# Fitting a minibinder to an OsmC family peroxiredoxin

A lone tyrosine supplies the only aromatic ring in this binding site, among methionines, other aliphatic side chains and many positive charges. The site belongs to an OsmC family peroxiredoxin from Saprospirales, the target of an 80-residue minibinder.

Target sequence: MKITLKSGENLERFTASNKAGHSIQLSGDDSAVGPMQAVLMAAAGCSTIDIVMILKKMRQEVRHIEVEVEGTRREEIPRVYTDIHLHYKVYGKVKEKKMERAVALSLEKYCSVVLMLEKTAKISSSFSIDKDFVA

Starting binder: GEPTVHADDGPRARRELRRLVRSTKRRLSRRASPRRARLYDQLEADIADLLGSMLEEPGLSVAQSDVASAFEEFYAVVQP

Predicted complex (target, then binder):
Amino acid sequence: MKITLKSGENLERFTASNKAGHSIQLSGDDSAVGPMQAVLMAAAGCSTIDIVMILKKMRQEVRHIEVEVEGTRREEIPRVYTDIHLHYKVYGKVKEKKMERAVALSLEKYCSVVLMLEKTAKISSSFSIDKDFVA
Amino acid sequence: GEPTVHADDGPRARRELRRLVRSTKRRLSRRASPRRARLYDQLEADIADLLGSMLEEPGLSVAQSDVASAFEEFYAVVQP
Repeated sequence: MKITLKSGENLERFTASNKAGHSIQLSGDDSAVGPMQAVLMAAAGCSTIDIVMILKKMRQEVRHIEVEVEGTRREEIPRVYTDIHLHYKVYGKVKEKKMERAVALSLEKYCSVVLMLEKTAKISSSFSIDKDFVA
Repeated sequence: GEPTVHADDGPRARRELRRLVRSTKRRLSRRASPRRARLYDQLEADIADLLGSMLEEPGLSVAQSDVASAFEEFYAVVQP
């Protein structure tokens, strides 16, 4: 797997792209996503892809999902994450036991991003289920 | 139609599902690369357990096509 990162005229703003031309904007000056925020976005994306697929295989009706990820960083340099909490808000006809299983299976086995992060950070998760979702 | 396992209140449905998952894996692996077949081997137990949990609910069933779809979708998640 290969990505490229390029600046424009603003050397504090970067476009990171894959071979297919899909991209994200990154910055160090709060004008775009920060690199440490992008790590949390990767954890959210990777695990949510797993969770949605697993829930659908368990015949759960997932209409919408939102994820909130909060990271706590070390006070001293290097300011790596020490704690990362992922909260999944699923909307649809989803049973609590099925949600619990989907989250566990993703975070413990299939989500490579979270499994890399948990070598240096404590990973925790929670979820809520809203069965009365209106778009 | 296609092989299908129906929910019941005993261990029979789970045993039938494990057999269906294994046979489906073997069928898919015969047409797959060696690397893809090795990944299917790693997925078999989780797919059987996950789909098997559905058979604890009355009226649900698992067809061969559901199992094949699970292998393909899990493979998409784990491939590089």

All structures and binding effects here are computed, not measured. Each trial makes one or more substitutions in the binder and is compared with the best design so far.

## The edges at target R59 and D50

Trial 1, L60E, gives a predicted gain. The starting design has no reliably placed binding mode, whereas the new loop glutamate forms a salt bridge with target R59. A charge pair that leucine cannot offer may help locate the binder. E60 is carried forward.

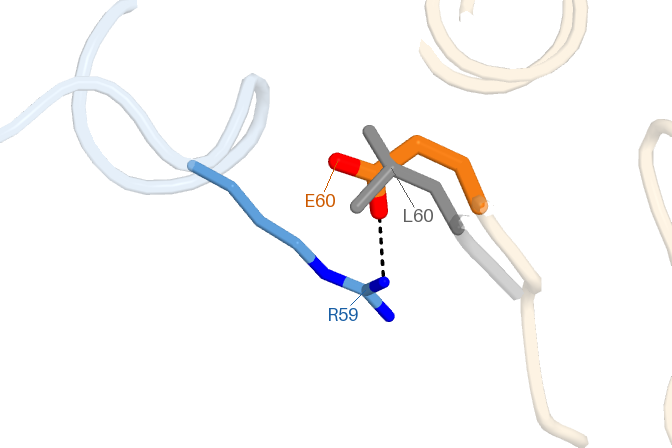
L60E beside target R59, with the old side chain gray, the new one orange and target residues blue. Each close-up shows one of several predicted models, with close polar atoms joined by dashes; the description keeps to bonds found in a majority of the models.

Trial 2 tries S61T, and predicted binding is about the same. Both residues hydrogen-bond to target R59 through the backbone, which probably makes the extra methyl group on this strand unimportant. S61 stays.

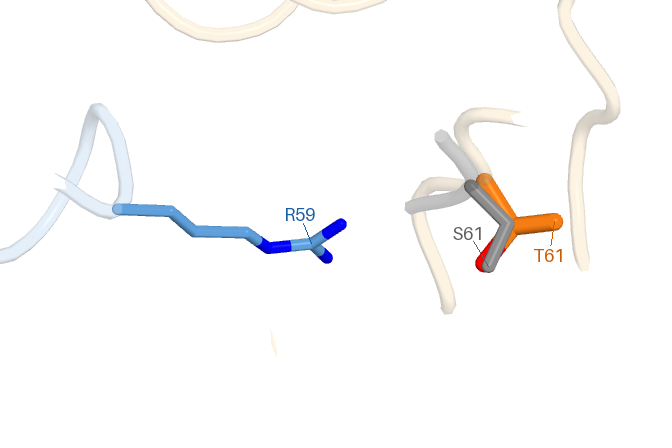
S61T with target R59.

In trial 3, P80K has a positive predicted effect. Proline at the binder's C-terminus only grazes target M1. Lysine lies against target C46 and I49 and forms a salt bridge with target D50, so both its hydrocarbon stem and its charged tip appear useful. K80 is kept.

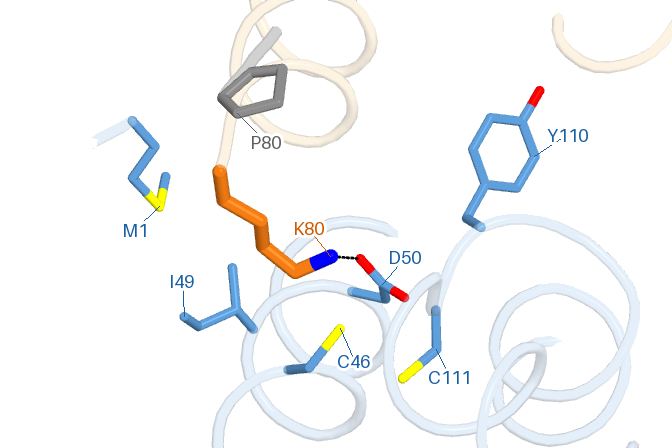
P80K among target M1, C46, I49, D50, Y110 and C111.

## The nonpolar patch around target M53 and I54

Trial 4 combines Q42D+F74V for a predicted loss. Position 42 on binder helix 2 only brushes target K109 either way. On helix 3, F74 rests against target M53, L105 and Y110, and valine no longer reaches L105. Binder L50 and E73 also lose packing, despite new contacts elsewhere. Removing the ring is a plausible cause, though the pair does not isolate it. Neither substitution is kept.

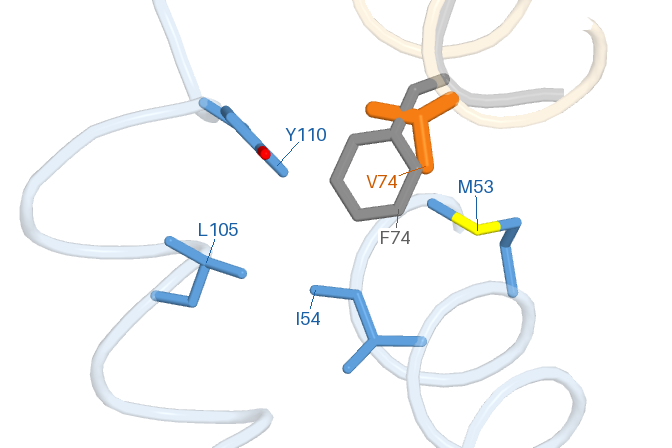
F74V with target M53, I54, L105 and Y110.

A large predicted gain follows L50V in trial 5. On helix 2, valine retains leucine's contacts with target I54 and M58 and adds target K57. Backbone hydrogen bonds also appear from binder Q42 to target K109 and from binder S53 to target K98. The shorter side chain may let the whole helix settle closer. V50 joins the design.

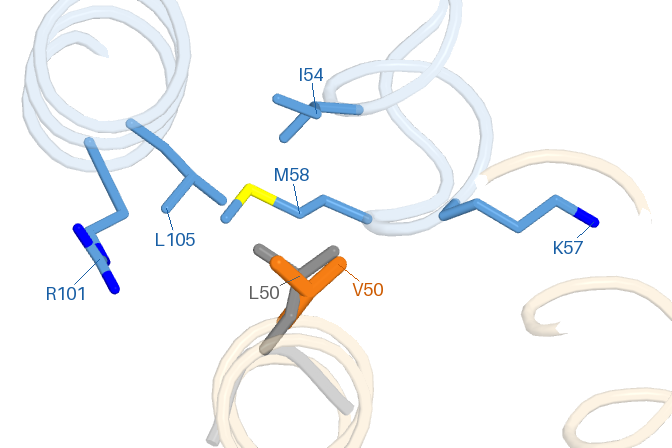
L50V with target I54, K57, M58, R101 and L105.

## Helix 3 and its flanking strand and tail

Trial 6, S61Q+S69Y, has a negative predicted effect. Position 61 keeps its backbone bond to target R59. On helix 3, however, the hydrogen bond from S69 to target K57 gives way to a glancing tyrosine contact, perhaps because the ring carries the hydroxyl too far out. Binder L51 gains packing against that lysine, but the pair is dropped.

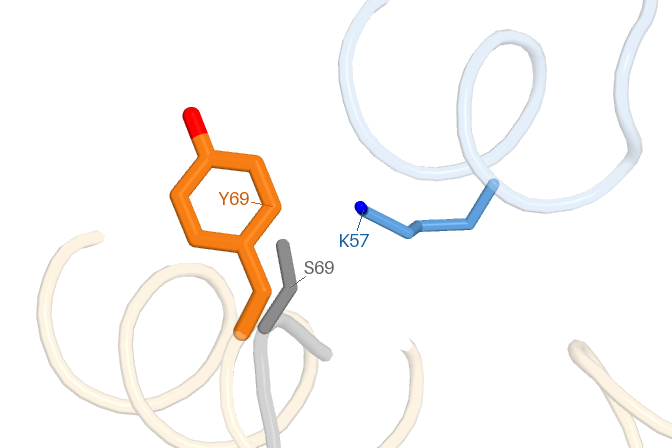
S69Y beside target K57.

With V77H, trial 7 produces a large predicted loss. Valine sits against target D50 and M53; histidine adds target I49 and a hydrogen bond to D50. Meanwhile, binder K80 loses its packing on target C46 and I49, and binder D49 loses its salt bridge to target R101. A polar ring may compete with K80 for this corner. V77 stays.

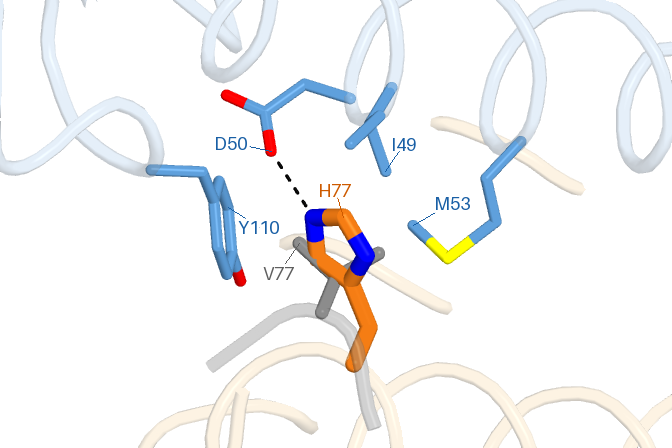
V77H with target I49, D50, M53 and Y110.

Trial 8 tests S61Q alone, with essentially no predicted change. The backbone bond to target R59 persists, and serine is retained. This points to S69Y as the source of the loss in trial 6.

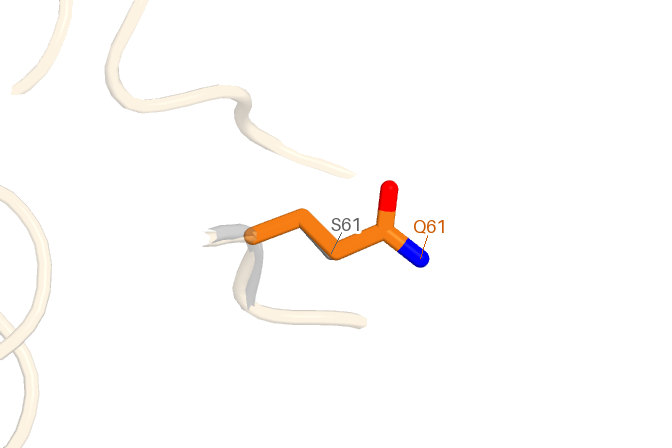
S61Q, with no target residue near enough to be drawn.

For E56D+K80S in trial 9, the predicted effect is negative. Neither acid at position 56 holds a lasting target contact. K80 by now hydrogen-bonds to the backbone of target Y110 as well as engaging target C46, I49 and D50, and serine gives up all of this. That seems the likelier cause, and both substitutions are set aside.

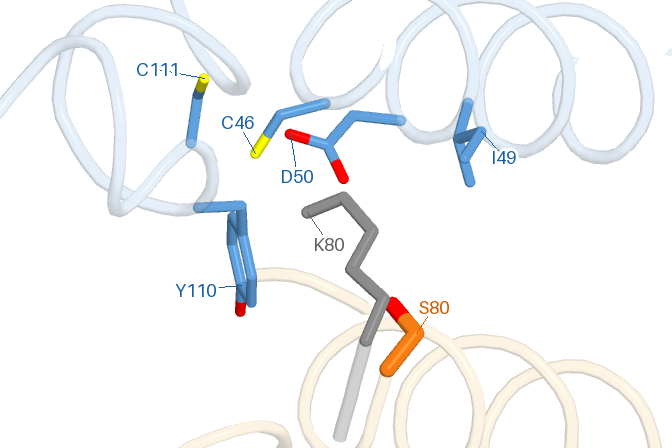
K80S with target C46, I49, D50, Y110 and C111.

## The helices facing target K57 and Y110

Trial 10 pairs V50M+V62Y and brings a large predicted loss. Tyrosine on the strand makes fuller contact with target R59 than valine does, but methionine loses target I54. Helix 2 also loses its backbone bonds to target K98 and K109 and its salt bridge to target R101. This fits the idea that a longer residue at 50 holds the helix away, although V62Y may contribute. Both valines stay.

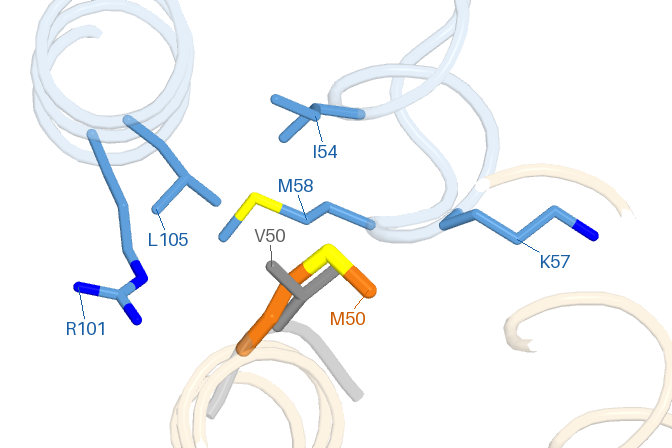
V50M with target I54, K57, M58, R101 and L105.

Trial 11, L43M+E73D, yields a predicted gain. Methionine on helix 2 touches target Y110 less than leucine does, while aspartate on helix 3 preserves the packing on target M53 and K57 and the salt bridge to K57. These local contacts do not explain the gain, though binder S53 now meets target M58 and binder E56 pairs with target R101. Both substitutions are carried forward.

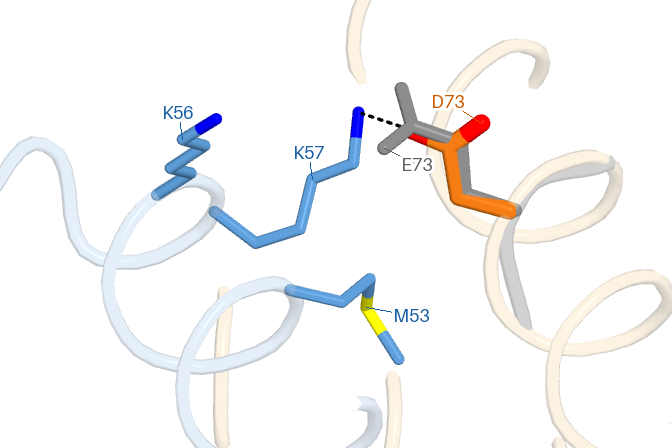
E73D with target M53, K56 and K57.

In trial 12, D46M+E57Y has a strongly negative predicted effect. D46 on helix 2 nestles among target L105, K109 and Y110, with a salt bridge to the lysine and a hydrogen bond to the tyrosine. Methionine keeps only the packing on Y110. In the binder's loop, E57Y trades a salt bridge with target K95 for packing on target K98. Removing acids probably suits this basic surface poorly, and both are retained.

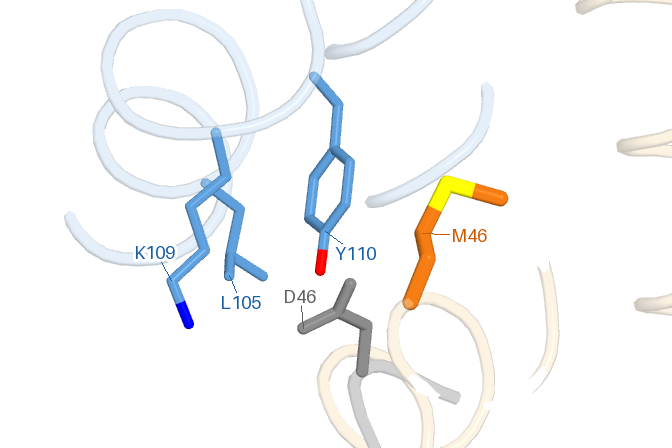
D46M with target L105, K109 and Y110.

S69W+K80N makes trial 13 a predicted loss. Tryptophan gives up serine's hydrogen bond to target K57. Asparagine only skims target M1 and I49, without lysine's salt bridge to target D50 or its bond to the target backbone. Either could be responsible, and both echo earlier results at these positions. Neither is adopted.

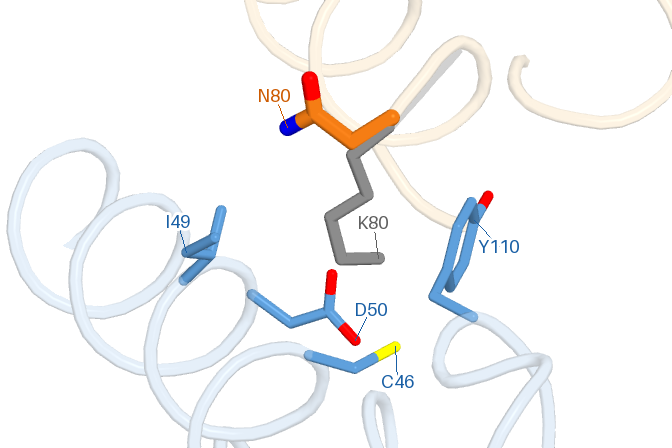
K80N with target C46, I49, D50 and Y110.

Trial 14 tries A70L+D73E, and the predicted loss is large. Leucine presses on target K57, which alanine only brushes. Position 73 keeps its packing but loses the salt bridge to that lysine, and binder V50 loses its packing on it too. Glutamate at 73 makes this bridge in earlier designs with A70, so crowding by leucine is a reasonable suspicion. A70 and D73 stay.

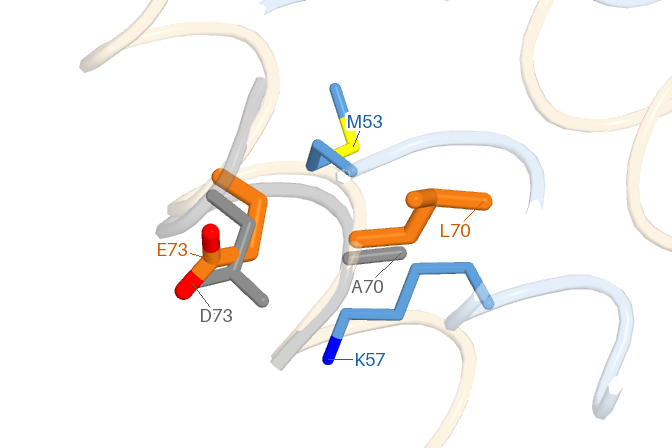
A70L+D73E with target M53 and K57.

## The end of helix 3

Trial 15, S61T+V77L, leaves predicted binding about level. The backbone bond from position 61 to target R59 survives, and leucine extends valine's contact with target M53 to target I49 and D50. Tolerance of leucine suggests that histidine's problem is polarity or shape more than size alone. The best design so far is unchanged.

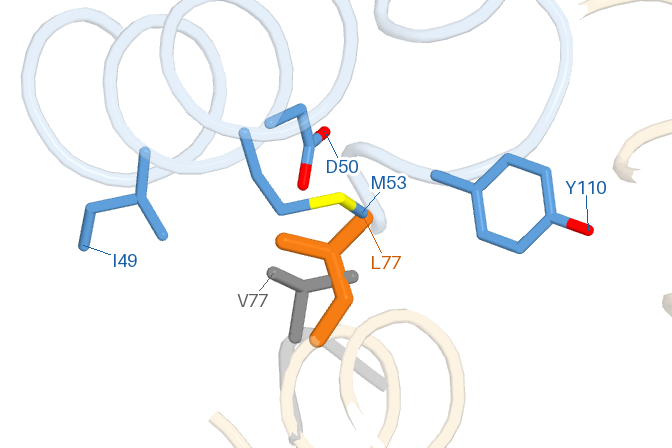
V77L with target I49, D50, M53 and Y110.

V78A, in trial 16, is predicted to be roughly neutral. Alanine loses valine's contact with target Y110, but binder M43 now packs against that ring and binder K80 gains a hydrogen bond to the backbone of target C46. These adjustments may compensate. V78 is retained.

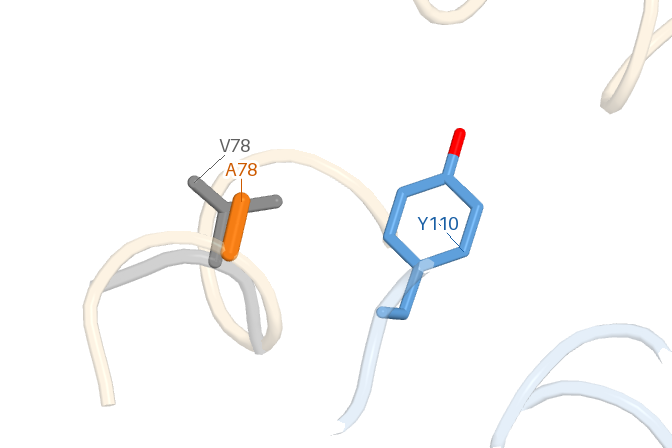
V78A beside target Y110.

## Helix 2 along target M58 and R101

Trial 17 introduces L51E+S53D, with a negative predicted effect. Position 51 remains at the fringe, near target K57. D53 keeps serine's contacts with target M58 and K98, and adds packing on K98 and R101 and a salt bridge to R101. However, binder V50 loses target I54, so the new charge pair may come at the cost of central packing. The pair is not kept.

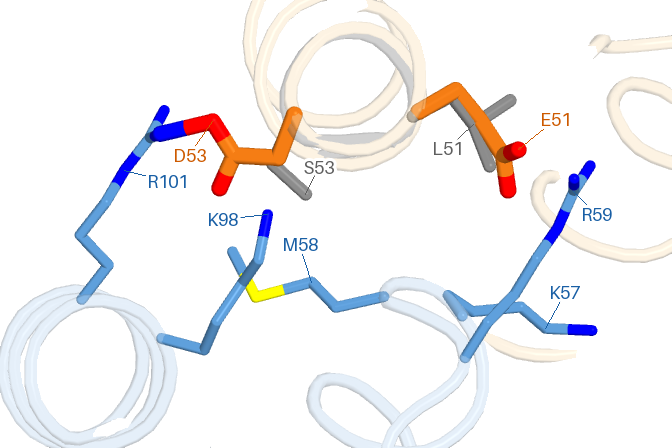
L51E+S53D with target K57, M58, R59, K98 and R101.

Trial 18 introduces D49E+M54V, for a predicted gain. Aspartate hardly reaches target R101, whereas the longer glutamate lies against it and forms a salt bridge. Valine preserves methionine's contacts with target M58 and R59. Better reach may outweigh the contacts lost elsewhere, including binder E56's bridge to the same R101, but neither substitution is tested alone. Both are kept.

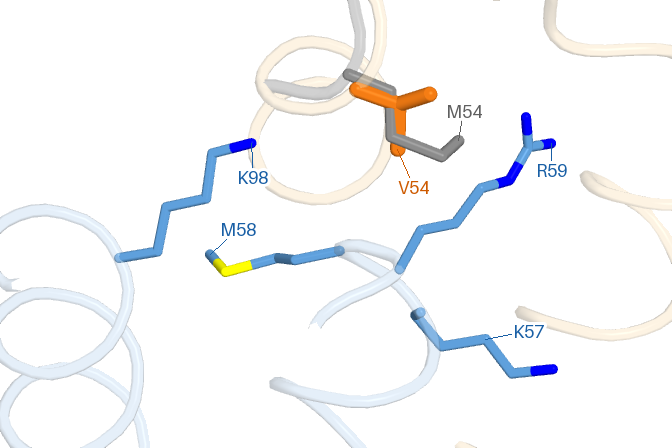
M54V with target K57, M58, R59 and K98.

## The interface as a whole

The best design overall carries L43M+D49E+L50V+M54V+L60E+E73D+P80K. It shows a large predicted gain over the start, and its interface is modelled with confidence.

Final binder: GEPTVHADDGPRARRELRRLVRSTKRRLSRRASPRRARLYDQMEADIAEVLGSVLEEPGESVAQSDVASAFEDFYAVVQK

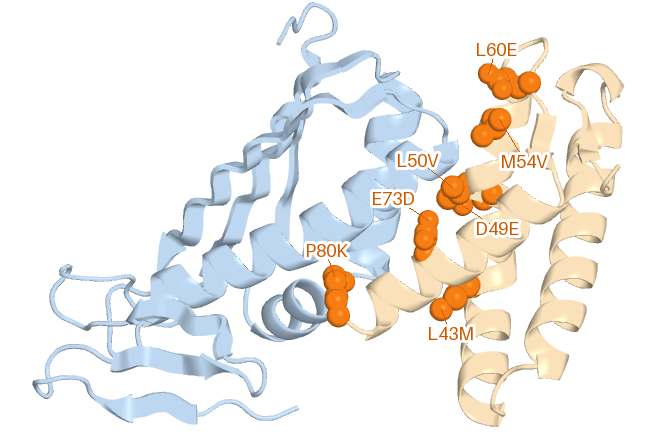
The final complex, with the target pale blue, the binder pale orange and side chains that differ from the start as orange spheres.

The predictions favor a compact nonpolar center bordered by acids. In the center, binder position 50 does best with valine against target I54, K57 and M58, while F74 spans target M53 and Y110. Around it, binder D46 pairs with target K109, E49 with target R101, E57 with target K95, E60 and D66 with target R59, and D73 with target K57. At the tail the charges reverse, and lysine at binder position 80 is favored opposite target D50.

Near target K57, the models prefer small binder residues, a hydrogen-bonding serine at 69 and probably alanine at 70. Binder position 77 accepts valine or leucine, 78 tolerates alanine, and 61, which binds through its backbone, accepts each polar side chain tried. The predictions argue against long side chains at 50, aromatic bulk at 69, histidine at 77 and short polar residues at 80. On the evidence of paired substitutions, they also discourage shrinking F74, removing the acids at 46 and 57, or adding acids at 51 and 53, where a new salt bridge comes with poorer central packing.